# Reshaping a minibinder for an Agrococcus Asp23/Gls24 protein

The target is an Asp23/Gls24 family envelope stress response protein from Agrococcus. Its binding site consists of a strand available for backbone pairing, a neighboring helix and the surrounding loops.

Target sequence: MTEGQQRVECGGRTSISARSLHAIATRLASEAARTRDSDVSLNLSDDNGLLRAAVRLPLAVAPLGQPVMERAHGIRTAITEGMQRFADRAVSAVDVRFEGVNLPQERRVR

Starting minibinder, 79 residues: MSEDELLKAIIAYLKGNGVKVYEHDGELFFELGEDDNNITFVNIRSLIKIFEEIYDVEGMSEEEILREFKEFFKELVEQ

Backbone model:
Amino acid sequence: MTEGQQRVECGGRTSISARSLHAIATRLASEAARTRDSDVSLNLSDDNGLLRAAVRLPLAVAPLGQPVMERAHGIRTAITEGMQRFADRAVSAVDVRFEGVNLPQERRVR
Amino acid sequence: MSEDELLKAIIAYLKGNGVKVYEHDGELFFELGEDDNNITFVNIRSLIKIFEEIYDVEGMSEEEILREFKEFFKELVEQ
């Protein structure tokens, strides 16, 4: 980082650290998944100048009518749109990995 | 049927239906998605645990468990 104050010629654009990008992406994922930041494990990597995200989070018992793919889509959309909006970074891919279990207290009978 | 026996049967079912199964950090996952940029991975043991919370598998035969799992899996994957 060249200094704490941004250069005016850069149009006010701020260079965002890897730590900040990770924090933003984690918050976007946790909000989309309706879980805590601490339940989300996220890795960001470079893919030819674009961001690639690998997200790991618990598999929750869903109400009927929300398949795993719909949950994953929501997370991908939140990260892709949010990183562009809040960090001005394009995302090329979001891999979502469901591992671990969040079980409700009550038991469901079918 | 033990959890390990159920796990092996589910893996065989997934592989027989062309679903990719692989290991990462000592855990087994299957892959969902038809878009190179939208791959979803699901931990198989986690899925079994949810299946066992929804269905009363203790009173079911091995054949019945696998039949019910197939329906559960289809509901989980199909939109």
């Amino acid at each position: 980082m060249t200094e704490g104050q941004q250069r005016v010629e850069c149009g006010g654009r701020t260079s965002i650290s890897a730590r900040s990008l990770h924090a933003i992406a984690t918050r976007l994922a946790s909000e989309a998944a309706r879980t805590r930041d601490s339940d989300v494990s996220l890795n960001l990597s470079d893919d030819n100048g674009l961001l690639r995200a690998a997200v790991r989070l618990p598999l929750a018992v869903a109400p009927l009518g929300q398949p795993v793919m719909e949950r994953a889509h929501g997370i991908r959309t939140a990260i892709t749109e949010g990183m562009q909006r809040f960090a001005d970074r394009a995302v090329s891919a979001v891999d979502v990995r469901f591992e671990g279990v969040n079980l409700p207290q009550e038991r469901r009978v079918r | 049927m033990s959890e390990d026996e159920l796990l092996k049967a589910i893996i065989a079912y997934l592989k027989g239906n062309g679903v990719k199964v692989y290991e990462h950090d000592g855990e087994l996952f299957f892959e969902l998605g038809e878009d190179d940029n939208n791959i979803t991975f699901v931990n198989i043991r986690s899925l079994i645990k949810i299946f066992e919370e929804i269905y009363d598998v203790e009173g079911m035969s091995e054949e019945e468990i696998l039949r019910e799992f197939k329906e559960f899996f289809k509901e989980l994957v199909e939109q």

At the start, the binder's third strand pairs with target Val96 and Phe98. Its second helix lies against target Leu59, Val61, Val101 and Leu103, and its third helix reaches target Val68. All structures and effects described here come from computational prediction, not measurement.

## Phenylalanine 29 to histidine

The binder carrying phenylalanine 29 to histidine is predicted to outperform the starting design in binding the target. On the binder's second strand, either ring rests against target Arg97 and Glu99, but histidine also forms a hydrogen bond to Arg97. A ring with polar nitrogens plausibly suits these charged neighbors better. This mutant becomes the current lead.

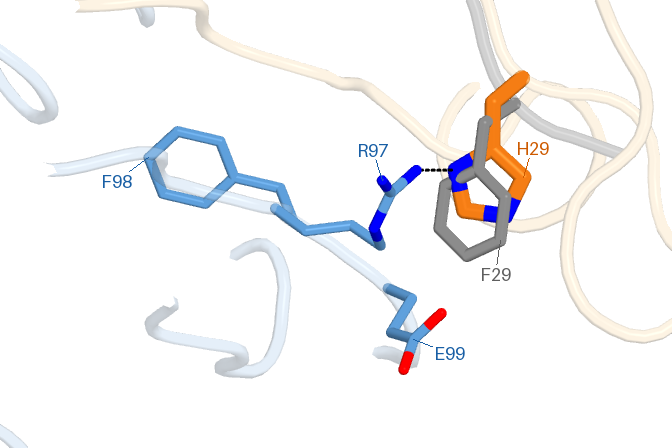
Phenylalanine 29 to histidine, with the old side chain in gray, the new one in orange, and target Arg97, Phe98 and Glu99 in blue. Here and below, any dashes link polar atoms that lie close in one sampled model; the text counts only contacts that most of the models share.

## Isoleucine 39 to threonine and glutamate 53 to tryptophan

Together, isoleucine 39 to threonine and glutamate 53 to tryptophan are expected to leave the binder holding the target more tightly. Position 39, in the third strand, keeps its backbone hydrogen bonds to target Asp95 and Val96. In the second helix, Trp53 meets target Val61 and Leu103, as glutamate did. A broad aromatic ring should suit those nonpolar residues better than a carboxylate, although neither replacement is tested alone. Both are carried forward.

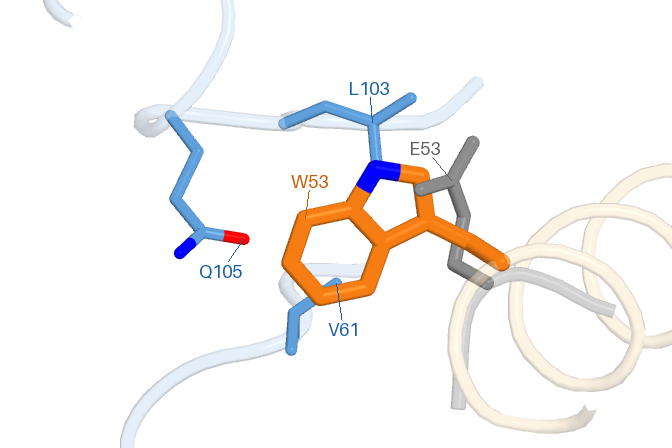
Glutamate 53 to tryptophan, with target Val61, Leu103 and Gln105.

## Asparagine 38 to tyrosine and threonine 39 to valine

With asparagine 38 to tyrosine and threonine 39 to valine, the modelled interaction is undermined. Binder loop residue 38 stays against target Arg76 and adds Ala72, but its hydrogen bond moves from the backbone of target Val94 to that of His73. Val39 still pairs with target Val96 but loses the backbone bond to Asp95. Looser attachment to the target strand may explain the decline, and neither replacement is kept.

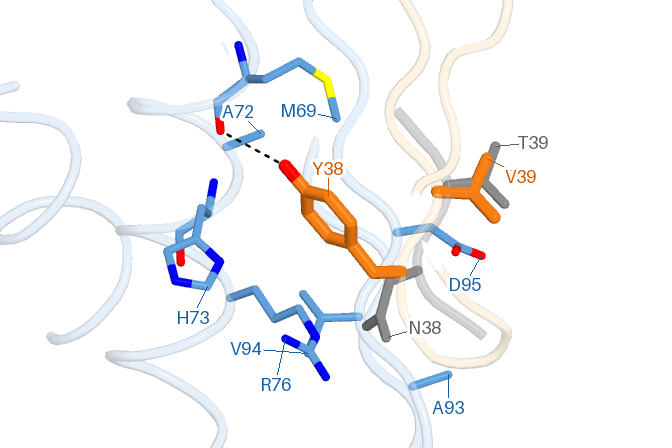
Asparagine 38 to tyrosine and threonine 39 to valine, with target Ala72, His73, Arg76, Val94 and Asp95.

## Asparagine 38 to glutamine and phenylalanine 41 to tyrosine

For asparagine 38 to glutamine with phenylalanine 41 to tyrosine, the predicted effect on binding is favorable. Gln38 preserves the contact with target Arg76 and the hydrogen bond to the Val94 backbone. In the third strand, Tyr41 still pairs with target Val96 and Phe98 and leans on Arg97, though no longer on Asp95.

Nearby, binder Asn37 and Thr39 gain backbone hydrogen bonds to target Arg52 and Arg76, respectively. This suggests that the whole segment seats better, without showing which replacement is responsible. Both enter the current lead.

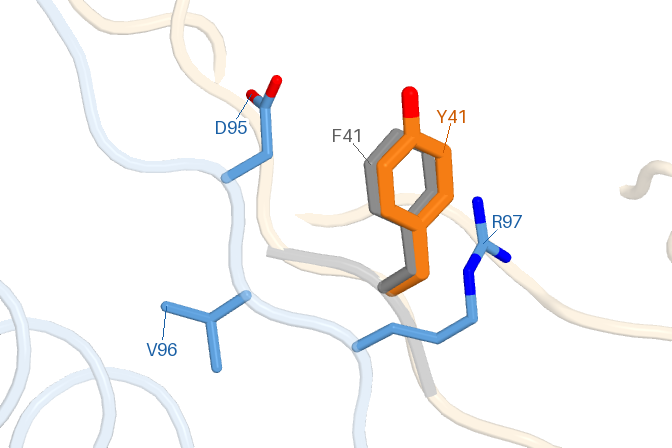
Phenylalanine 41 to tyrosine, with target Asp95, Val96 and Arg97.

## Glutamine 38 to histidine and leucine 47 to isoleucine

One would expect the mutant with glutamine 38 to histidine and leucine 47 to isoleucine to bind about as tightly as the current lead. His38 touches target Arg76 and Val94 but lacks the hydrogen bond to the latter, while Ile47, in the second helix, stays on target Leu59.

Elsewhere, gains and losses may cancel. For example, binder Val42 gains contact with target Phe98, while binder Asn37 loses its bond to target Arg52. The pair is set aside.

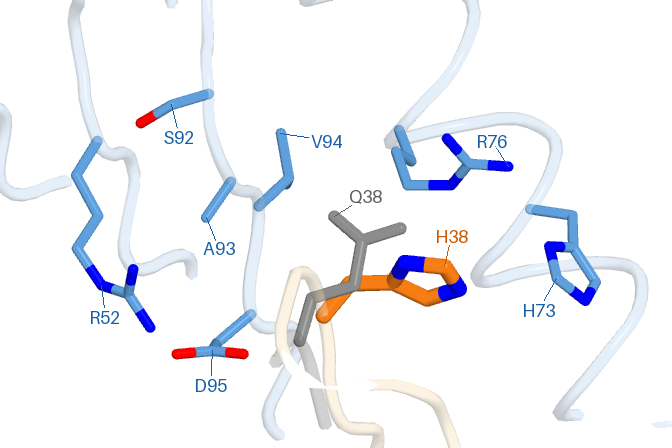
Glutamine 38 to histidine, with target Arg52, Arg76 and Val94.

## Serine 46 to glutamate

The next replacement is serine 46 to glutamate, and predicted binding worsens sharply. Serine, in the second helix, forms a hydrogen bond to the backbone of target Gly100. Glutamate still touches Gly100 but loses that bond, and binder Leu47 and Lys49 lose contact with target Leu59 and Val101, respectively. The longer, charged side chain probably fits poorly so near the target backbone and disturbs the helix's seating. Ser46 stays.

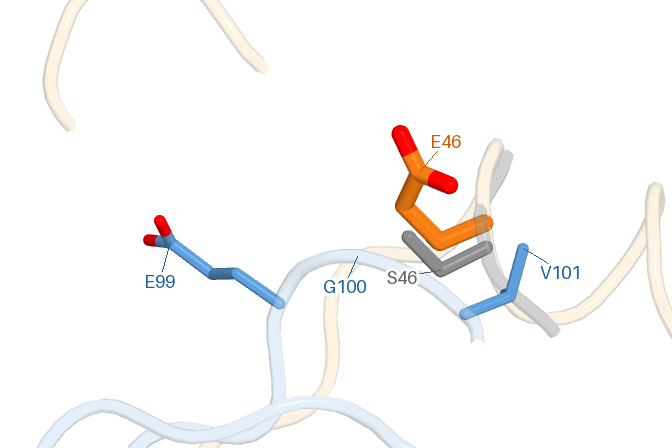
Serine 46 to glutamate, with target Glu99, Gly100 and Val101.

## Glutamate 52 to methionine

The binder carrying glutamate 52 to methionine roughly matches the current lead in predicted binding. At this second-helix position, glutamate only grazes target Arg108, and methionine only brushes Arg107. Neither seems engaged enough for its chemistry to matter, and Glu52 is retained.

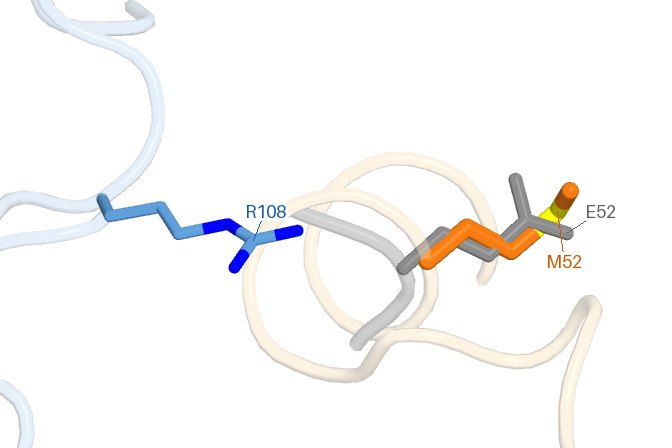
Glutamate 52 to methionine, with target Arg108.

## Histidine 24 to tyrosine

Histidine 24 to tyrosine is expected to leave binding about as tight as before. Either ring lies against target Arg97 from the binder's first strand, and tyrosine finds no new partner. The current lead keeps His24.

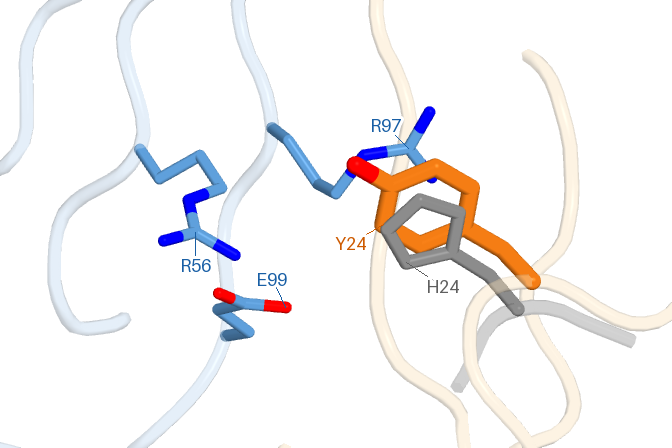
Histidine 24 to tyrosine, with target Arg56, Arg97 and Glu99.

## Glutamate 78 to leucine

Due to glutamate 78 to leucine, the computed interaction is reinforced. This third-helix position has no lasting contact with the target before or after, so the contacts do not explain the gain. An indirect effect of removing a negative charge or steadying the helix is possible. Leu78 joins the current lead.

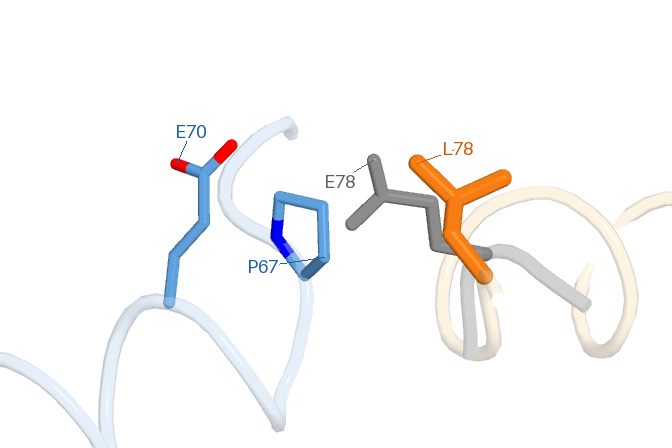
Glutamate 78 to leucine, with target Pro67 and Glu70.

## Lysine 49 to arginine

For lysine 49 to arginine, the predicted effect on binding is about neutral. Both long, positively charged side chains reach from the second helix to target Val101, which offers no polar side chain for arginine to exploit. Lys49 remains.

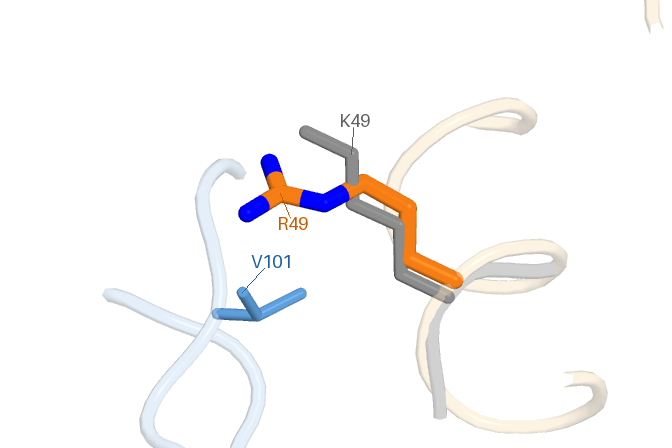
Lysine 49 to arginine, with target Val101.

## Histidine 29 to phenylalanine and valine 42 to tryptophan

One would expect the mutant with histidine 29 to phenylalanine and valine 42 to tryptophan to bind far more weakly than the current lead. It cannot be placed reliably on the target, so its contacts are unknown.

Phenylalanine cannot reproduce the hydrogen bond from binder His29 to target Arg97. In the third strand, Val42 lightly contacts target Leu59, Val68 and Phe98, and tryptophan may be too bulky for that space. The starting design accommodates Phe29, which casts suspicion on Trp42, but that replacement is not tested alone. Both are dropped.

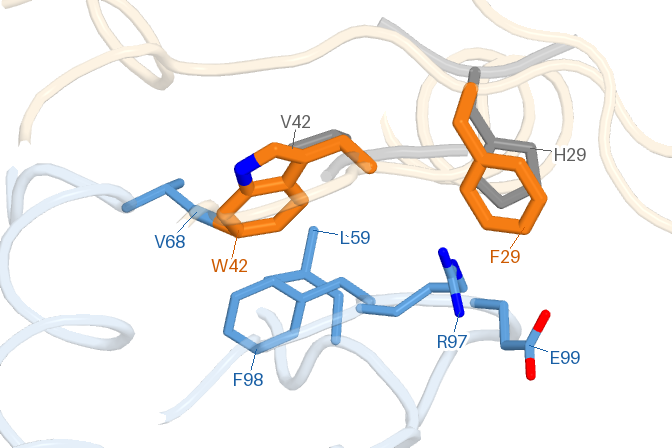
Valine 42 to tryptophan and histidine 29 to phenylalanine, with target Leu59, Val68, Arg97, Phe98 and Glu99.

## Isoleucine 50 to valine

Isoleucine 50 to valine leaves predicted binding much as it was. The shorter side chain on the second helix keeps target Leu59 and Val61 but no longer reaches Val101. Binder Ile54 picks up target Val61, perhaps in compensation, while binder Leu76 stops nestling against target Val68. The current lead retains Ile50.

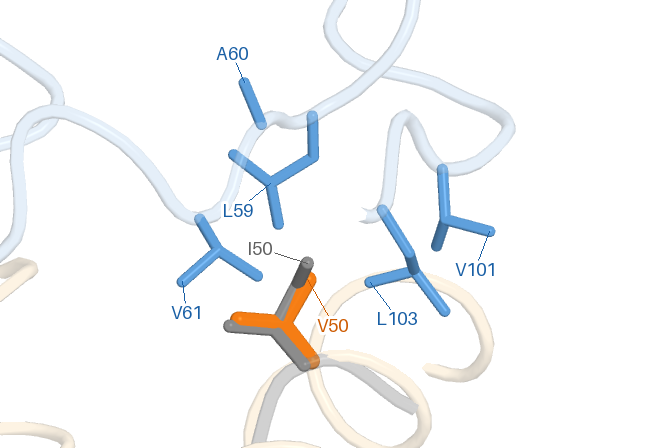
Isoleucine 50 to valine, with target Leu59, Val61 and Val101.

## Histidine 24 to tyrosine, alongside Leu78

With histidine 24 to tyrosine, now in a binder containing Leu78, the modelled interaction is essentially undisturbed. Tyrosine again simply takes over the contact with target Arg97, suggesting that either ring serves. His24 stays.

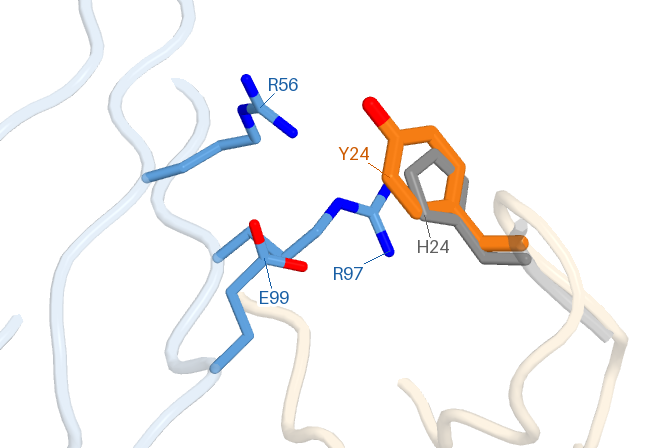
Histidine 24 to tyrosine, beside target Arg56, Arg97 and Glu99.

## Glutamate 34 to serine

For glutamate 34 to serine, the computed effect on binding is roughly neutral. Neither side chain in this binder loop engages the target consistently. Packing between binder Leu76 and target Val68 lapses without evident cost, and the replacement is not adopted.

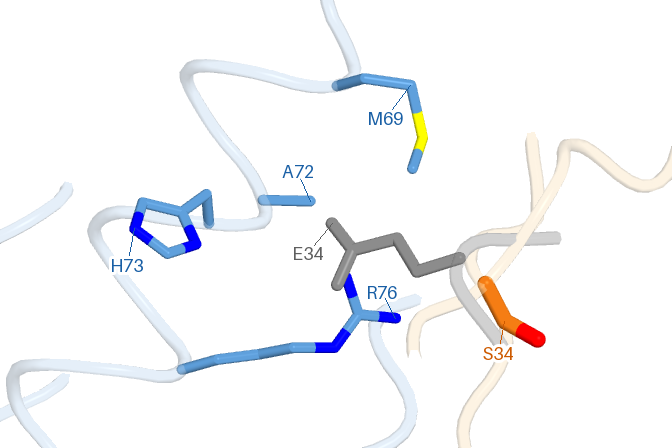
Glutamate 34 to serine, with target Met69, Ala72, His73 and Arg76.

## Tyrosine 41 to isoleucine and leucine 47 to asparagine

One would expect tyrosine 41 to isoleucine with leucine 47 to asparagine to give weaker binding than the current lead. Ile41 maintains backbone pairing with target Val96 and Phe98 and contact with Arg97, and Asn47 still meets target Leu59.

The surroundings rearrange, however. Binder Tyr22 and His29 lose hydrogen bonds to target Arg97, and binder Ser46 loses packing against target Gly100. Binder His24, Gln38 and Thr39 gain bonds to target Arg97, Arg76 and Asp95, respectively. The cost could come from removing a ring beside arginine, placing a polar amide against leucine, or both. Neither replacement is kept.

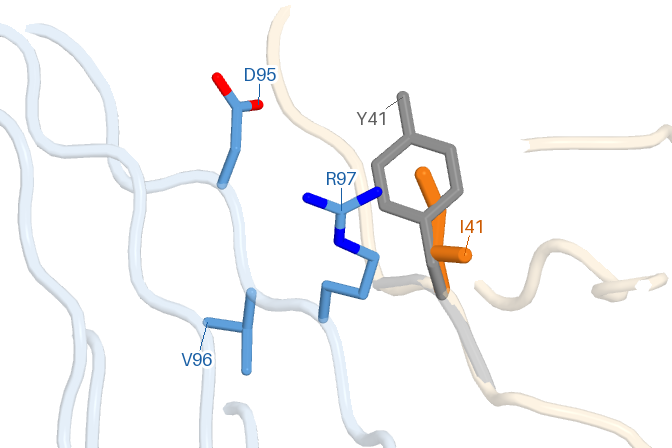
Tyrosine 41 to isoleucine, with target Asp95, Val96 and Arg97.

## Leucine 76 to phenylalanine

Here the replacement is leucine 76 to phenylalanine, and predicted binding improves. From the third helix, leucine touches target Val68 and shares a backbone hydrogen bond with it. Phenylalanine keeps both interactions and extends to target Leu59, Val61, Leu64 and Arg71, apparently filling a largely nonpolar hollow.

Binder Val77 also settles against target Val68 and forms backbone bonds with Val68 and Met69. These gains seem to outweigh the lost bond from binder Tyr22 to target Arg97 and the lost packing of binder Thr40 and Ser46 against target Met69 and Gly100. Phe76 is kept.

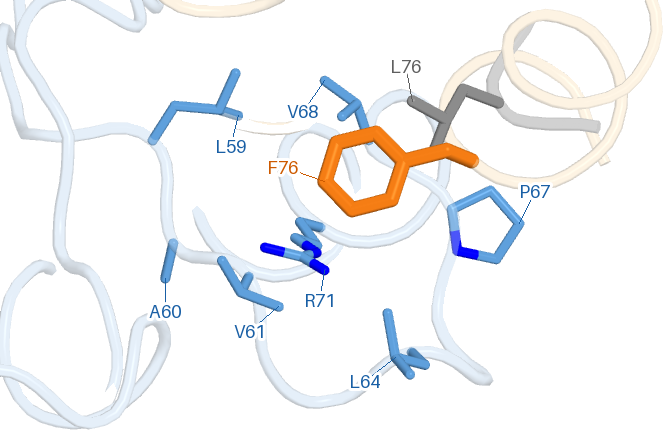
Leucine 76 to phenylalanine, with target Leu59, Val61, Leu64, Val68 and Arg71.

## The resulting design and what the target favors

The Phe76 mutant is the best design overall, and it also carries His29, Gln38, Thr39, Tyr41, Trp53 and Leu78. Its interface is confidently modelled, and its predicted binding is far better than that of the starting design.

Final sequence: MSEDELLKAIIAYLKGNGVKVYEHDGELHFELGEDDNQTTYVNIRSLIKIFEWIYDVEGMSEEEILREFKEFFKEFVLQ

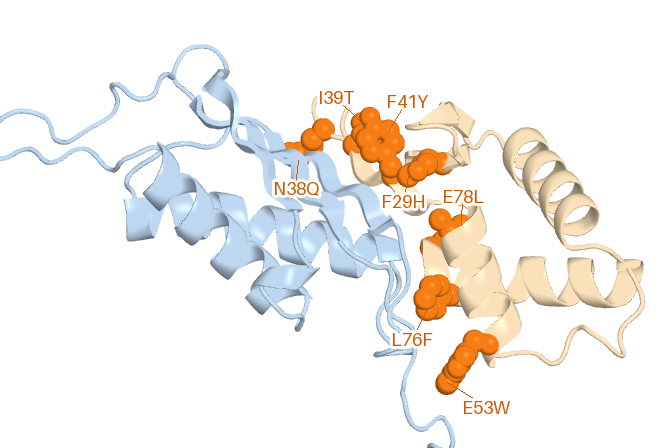
The final complex, with the target in pale blue, the binder in pale orange and the replaced side chains as orange spheres.

The predictions favor a binder whose residues 39, 41 and 43 pair through the backbone with target Val96 and Phe98. Around this strand they favor a hydrogen-bonding ring at binder position 29, facing target Arg97. They also favor the combination of an aromatic residue at 41 and an amide at 38 that reaches the target Val94 backbone.

On the binder's helices, the preferred design covers the target's nonpolar loop residues with aliphatic side chains at 47 and 50, tryptophan at 53 and phenylalanine at 76. It keeps a small hydrogen-bonding serine at 46 beside target Gly100.

The predictions argue against glutamate at binder position 46. Tryptophan at 42, tyrosine at 38, valine at 39, isoleucine at 41 and asparagine at 47 also call for caution, although each appears only as half of an unfavorable pair.